# Designing a minibinder against phosphocarrier protein HPr

Target, phosphocarrier protein HPr: MRKFSYVIRDEQGIHARPASLLVKVARSFDSDIQLESKGECVNLKNLLAVMCLGIMQGDVINITCHGHDEEKAEREIKIFLEENL

Starting binder: DDEARRLLEKMVRRARRMPLEQALELYIELIEVVRDDPEFGKSDLKLALRMLIRYVEEIEEDGEIESDDEDGRRARRRARKAKKKLQELESQ

In silico complex, binder last:
């Protein structure tokens, strides 16, 4: 199991376009990937659930990856967040 | 189903905590993304359309938009388009 935290920098937070790209990255892995913010947890492969979290600039998110490709999933999601959000 | 209903209610509550213009842009961007990307299916698009429709219905019922307000007119136009598209999808 891999787990990390990230602070969102994008002025609009995780809005639909970056959310859709993040979801697509998550869907490319077999691992179970959970996104948590402010005590609420959703499947990172479900775009509408991610949108419902209402994640804004400055919010802390927690990512959990669990599966055979969890290390690669963690690495690629971390890179995506750093480059886009 | 229960998860879809829960997401719809939650998204509408989120949108009601923000200015009308921002809420519309949130819904419009979401609908565009789901409509235009083949990785997302009809059920995702139907739910996104219902979210906008429900949001506009709620702010109209509560008297939060006026007939002369440009943002209110835009909201009503977008809801009408969403209803038409939803009807098309449900008739297939």
């Amino acid at each position: 199991m891999r787990k990390f935290s990230y602070v969102i920098r994008d002025e609009q937070g995780i809005h639909a376009r970056p959310a859709s790209l993040l979801v697509k990255v998550a869907r490319s892995f077999d691992s179970d990937i959970q996104l948590e913010s402010k005590g609420e947890c959703v499947n990172l492969k479900n775009l509408l659930a991610v949108m419902c979290l209402g994640i804004m600039q400055g919010d802390v998110i927690n990512i959990t990856c669990h599966g055979h490709d969890e290390e690669k999933a963690e690495r690629e999601i971390k890179i995506f967040l750093e480059e886009n959000l | 189903d229960d998860e879809a209903r829960r997401l719809l209610e939650k998204m509408v509550r989120r949108a009601r905590r923000m200015p009308l213009e921002q809420a519309l842009e949130l819904y419009i961007e979401l609908i565009e993304v789901v409509r235009d990307d083949p990785e997302f299916g009809k059920s995702d698009l139907k739910l996104a359309l219902r979210m906008l429709i429900r949001y506009v219905e709620e702010i109209e019922e509560d008297g939060e938009i006026e007939s002369d307000d440009e943002d209110g007119r835009r909201a009503r136009r977008r809801a009408r388009k969403a209803k038409k598209k939803l009807q098309e999808l449900e008739s297939q």

Every structure and every effect on binding reported here was computed rather than measured.

## The binder's surface and the contacts around target H15

Trial 1 applied D2A, R78E and S91A to the starting binder. The predicted effect on affinity was beneficial. Position 2 lay in helix 1 and the other two in helix 4, and none made steady contact with the target before or after, so the contacts did not explain the gain. This variant became the reference, the best design so far and the base for further edits.

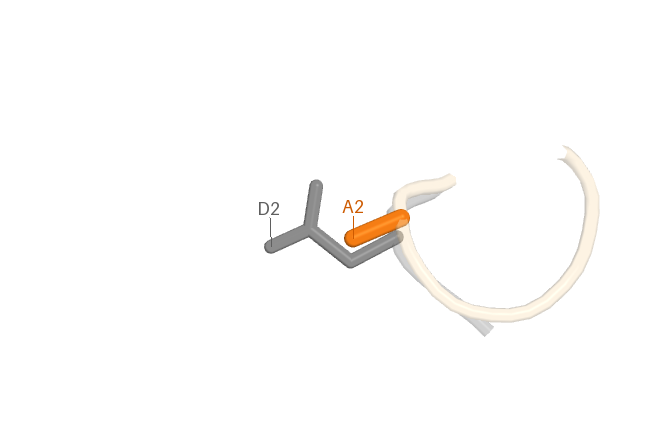
D2A, with no target residue near enough to draw; close-ups show the old side chain in gray, the new one in orange and target residues in blue. The close-ups each come from a single predicted structure, whose polar contacts are dashed; a bond that most other predictions lack is treated as absent in the text.

Trial 2 carried K10R, E29M and L47A, and was predicted to fall far short of the reference. No reliable pose emerged. In the reference, binder K10 in helix 1 formed a salt bridge with target E40, and binder L47 in helix 3 rested against target L48. Binder E29 in helix 2 hydrogen-bonded to target H15 and the backbone of A16 and R17. Methionine could not replace those bonds, a plausible but unisolated cause.

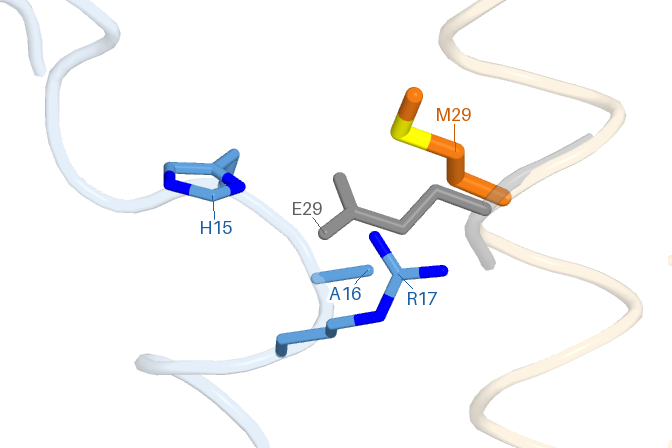
E29M laid onto the reference pose, beside target H15, A16 and R17.

Trial 3, with E3D, R14W and D44F, gave a probable large impairment. Binder R14 in helix 1 had hydrogen-bonded to the backbone of target M51, whereas tryptophan lay against target H15, G54 and M56. The new D3 and F44 both met target L48. The binder shifted, losing the bridge from K10 to target E40 and the contact of M11 with target M51. The added bulk may have unseated it.

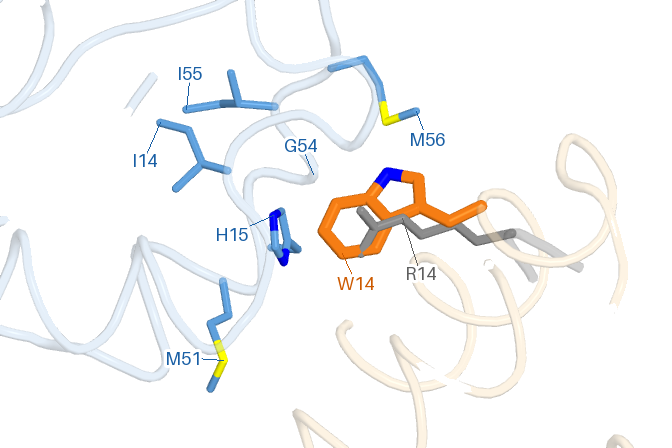
R14W with target I14, H15, M51, G54, I55 and M56.

## The loop after helix 2 and the flanking helices

Trial 4 combined E3W, E39M and F40M, and modelled binding deteriorated sharply. In the loop after helix 2, binder E39 had formed a salt bridge and a backbone hydrogen bond with target R27, while methionine kept only packing there. Binder F40 had covered target S20, R27 and L47, but its replacement met target L48 instead, as did W3. The pose moved, perhaps because the loop had lost both a charge partner and a broad aromatic contact.

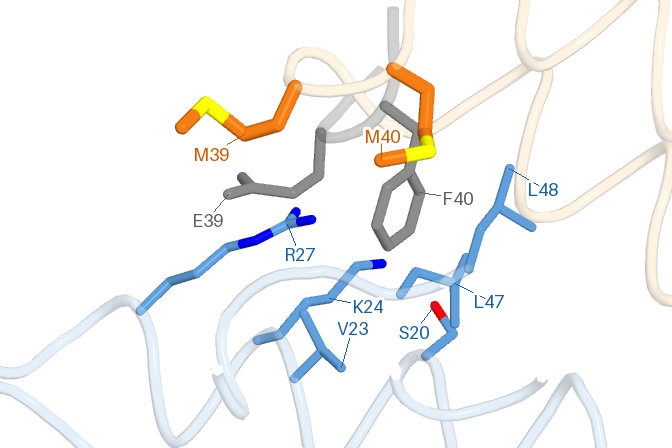
F40M and E39M with target S20, V23, K24, R27, L47 and L48.

Trial 5 introduced K10G and E29D, and the expected effect on affinity was strongly detrimental. Glycine gave up the salt bridge to target E40 and the contact with C52. Aspartate kept the charge at binder position 29 but only grazed target A16, apparently one carbon too short to make the hydrogen bonds. Binder D37 also lost its packing against target K24.

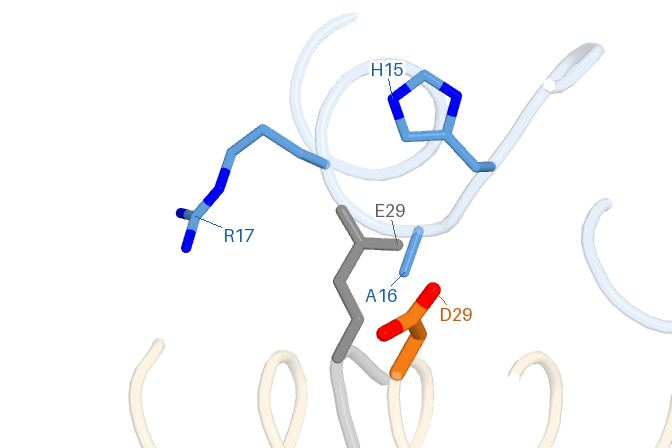
E29D with target H15, A16 and R17.

## Outlying positions and the patch around target C52

Trial 6 carried A4D, E21K and K85L, and was predicted to outperform the reference. These positions, in helices 1, 2 and 4, had no steady target contact in either form, leaving the result unexplained by the interface. All three edits were carried forward.

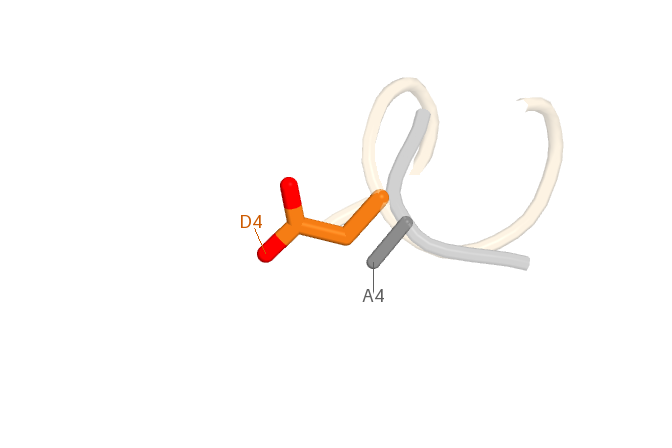
A4D, with no target residue near enough to draw.

Trial 7, with R14L and Y27L, gave a probable improvement. Leucine at binder position 14 gave up arginine's hydrogen bond to the backbone of target M51, kept the contact with G54 and added one with C52. Position 27 in helix 2 stayed off the target, although neighboring binder L26 now reached target M51. A medium-sized hydrophobic side chain plausibly suited this nonpolar patch better than arginine or bulky tryptophan, though neither edit was tested alone. This variant became the reference.

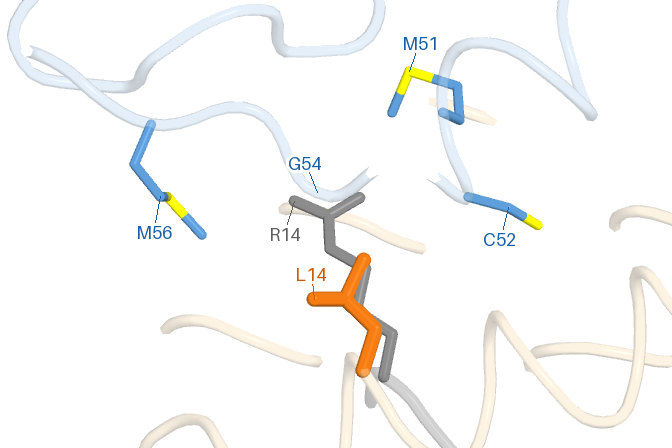
R14L with target M51, C52, G54 and M56.

## The face toward target A16, K24 and R27

Trial 8 combined E29F and V33H, and predicted binding fell steeply. Binder F29 still touched target A16 but made none of glutamate's hydrogen bonds. A turn further along helix 2, V33 had sat against target A16 and R17, whereas histidine met S20 and L47. Binder L7, L26 and L30 each lost a hydrophobic contact, suggesting that the disturbance spread across the interface.

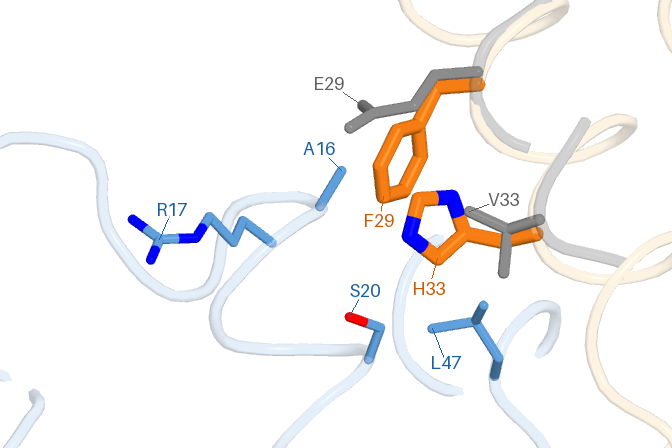
E29F and V33H with target A16, R17, S20 and L47.

Trial 9 introduced E29Q, D37P and E39D, with a strongly detrimental predicted effect. Glutamine, nearly glutamate's shape but uncharged, only brushed target A16, which suggested that position 29 needed charge as well as reach. Proline removed the loop's salt bridge from position 37 to target K24. The shorter D39 paired with K24 instead of R27, although it kept the backbone hydrogen bond to R27.

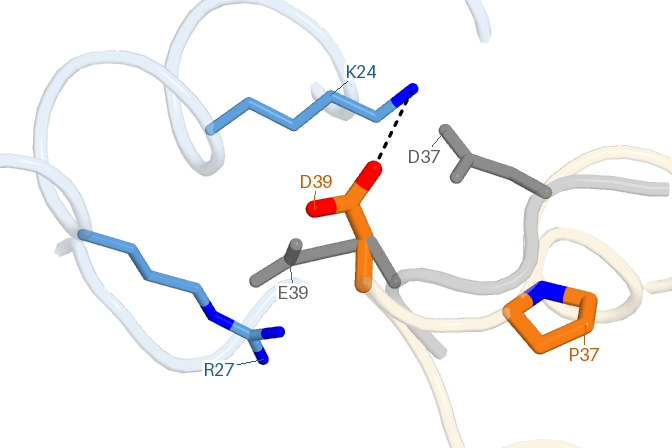
E39D and D37P with target K24 and R27.

Trial 10 carried V33F, E39M and D44T, and was expected to underperform the reference by a wide margin. Binder F33 retained the contacts with target A16 and R17, M39 lost the salt bridge to target R27, and T44 in helix 3 settled against target L48. Binder E29, though unedited, lost its hydrogen bonds to target H15, A16 and R17. The larger ring nearby may have pushed it out of place.

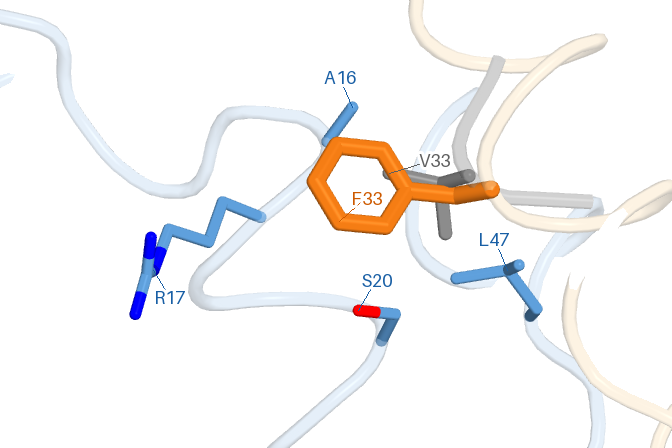
V33F with target A16, R17, S20 and L47.

Trial 11, with M11I, L14T and E39Y, gave a probable impairment. Binder I11 in helix 1 kept methionine's contacts with target M51 and C52. T14 gained a hydrogen bond to the backbone of C52 but no longer covered G54. Y39 lay against target K24 and R27 without glutamate's salt bridge or backbone bond. The new hydrogen bond apparently did not make up for these losses.

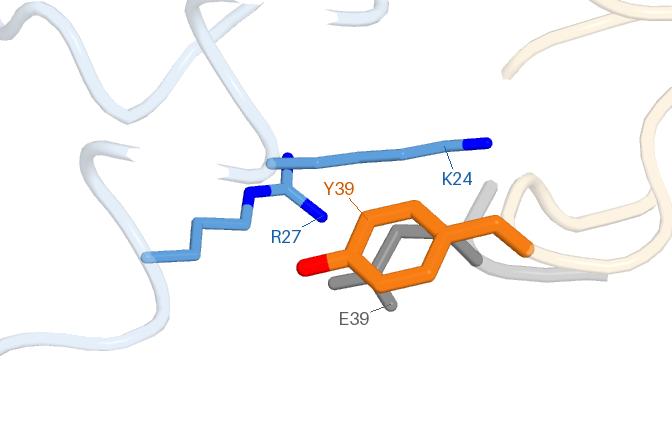
E39Y with target K24 and R27.

## The helical bundle and the region around target L48

Trial 12 combined K10H and M18W, and modelled binding deteriorated greatly. Binder H10 made a hydrogen bond to target E40 in place of lysine's salt bridge. In the loop after helix 1, M18 had only skimmed target M56, whereas tryptophan pressed against G54. The binder moved, and its L7 left target L48, A49 and C52 for N46. Either the weaker charge pairing or the added bulk could have driven the shift.

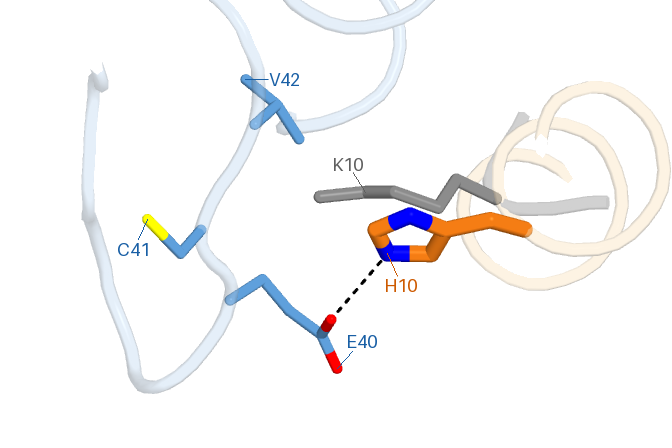
K10H with target E40, C41 and V42.

Trial 13 introduced E29L, L30K and A48I, and the computed effect on affinity was severely detrimental. Binder L29 made no steady contact. Binder L30 had nestled against target A16, L47 and L48, but in a shifted pose lysine reached C52 and the backbone of M51. I48 in helix 3 only grazed target C52. Removing the glutamate and putting a charge on a hydrophobic patch were both plausible causes.

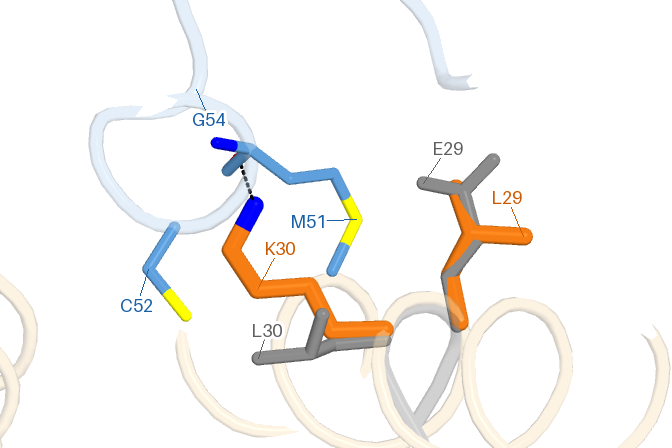
L30K and E29L with target M51, C52 and G54.

Trial 14 carried D71A and A79G, and was predicted to roughly match the reference. Both positions lay in helix 4 and made no steady target contact before or after, consistent with the neutral result. The edits were not kept.

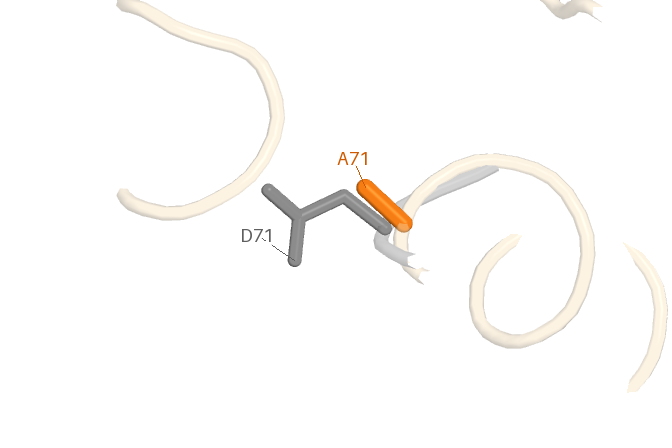
D71A, with no target residue near enough to draw.

Trial 15, with L7V, L14S and M51I, gave a probable large impairment. Binder V7 held on to target L48 and A49 but no longer reached C52, and S14 lost both C52 and G54. Binder I51 in helix 3 touched target L48 as methionine had. The smaller side chains on helix 1 probably left the patch around C52 poorly covered. Binder E39 also lost its salt bridge to target R27.

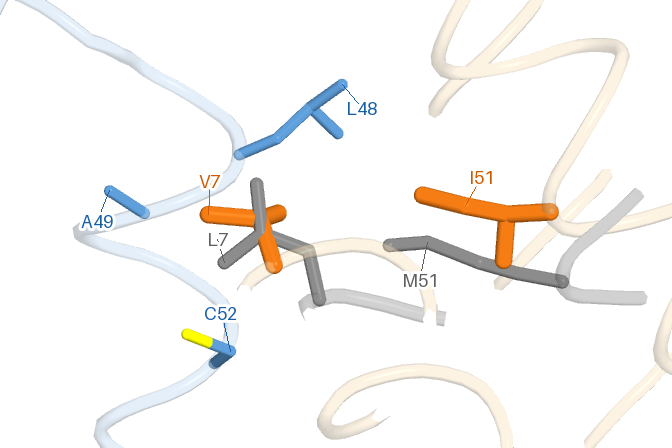
L7V and M51I with target L48, A49 and C52.

Trial 16 combined L26M, L30W and F40Y, and predicted binding declined. Binder M26 lost the contact with target M51, while W30 left target A16, L47 and L48 for M51 and C52. Y40 kept most of phenylalanine's packing and hydrogen-bonded to the backbone of target S20. Binder L7 and K10 both lost target C52, possibly crowded out by the tryptophan.

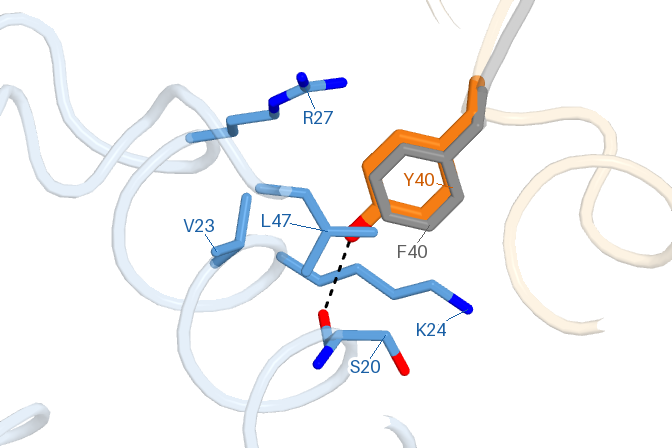
F40Y with target S20, V23, K24, R27 and L47.

## What the target wants from a binder

The best design overall came from trial 7 and carried D2A, A4D, E21K, R78E, K85L, S91A, R14L and Y27L. It was predicted to bind far better than the start, with a confidently modelled interface.

Final binder: DAEDRRLLEKMVRLARRMPLKQALELLIELIEVVRDDPEFGKSDLKLALRMLIRYVEEIEEDGEIESDDEDGRRARREARKAKKLLQELEAQ

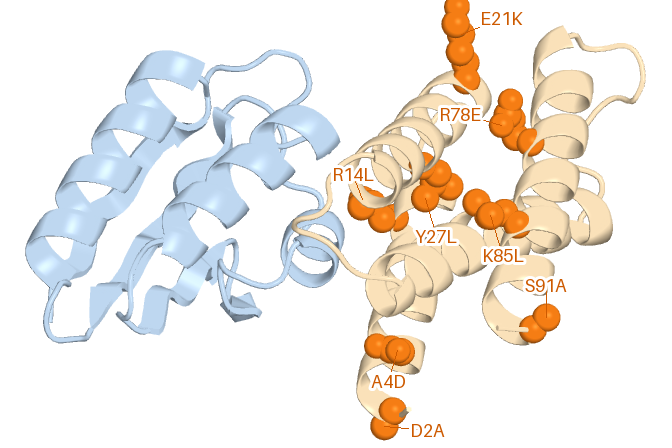
The whole final complex, with the target in pale blue, the binder in pale orange and the side chains that differ from the start as orange spheres.

Because edits always came in groups, the preferences at single positions remained inferences. The predictions favored a hydrophobic center, with binder L7, M11, L14, L26, L30, L47 and M51 covering target L47, L48, A49, M51, C52 and G54. At position 14, designs with leucine fared better than those with arginine, tryptophan, threonine or serine. They also favored a compact V33 against target A16 and R17, and an aromatic F40 over target S20, V23, R27 and L47.

Around that center, the predictions favored matched charges: binder K10 for target E40, D37 for target K24 and E39 for target R27. The clearest preference was for glutamate at position 29, hydrogen-bonded to target H15 and the backbone of A16 and R17. Every variant that replaced it, even with aspartate or glutamine, was predicted to bind far worse.

The changes to avoid, by these predictions, were removing those charges, shrinking L7 or L14, putting a charge at position 30, and placing bulky rings at positions 14, 30 or 33.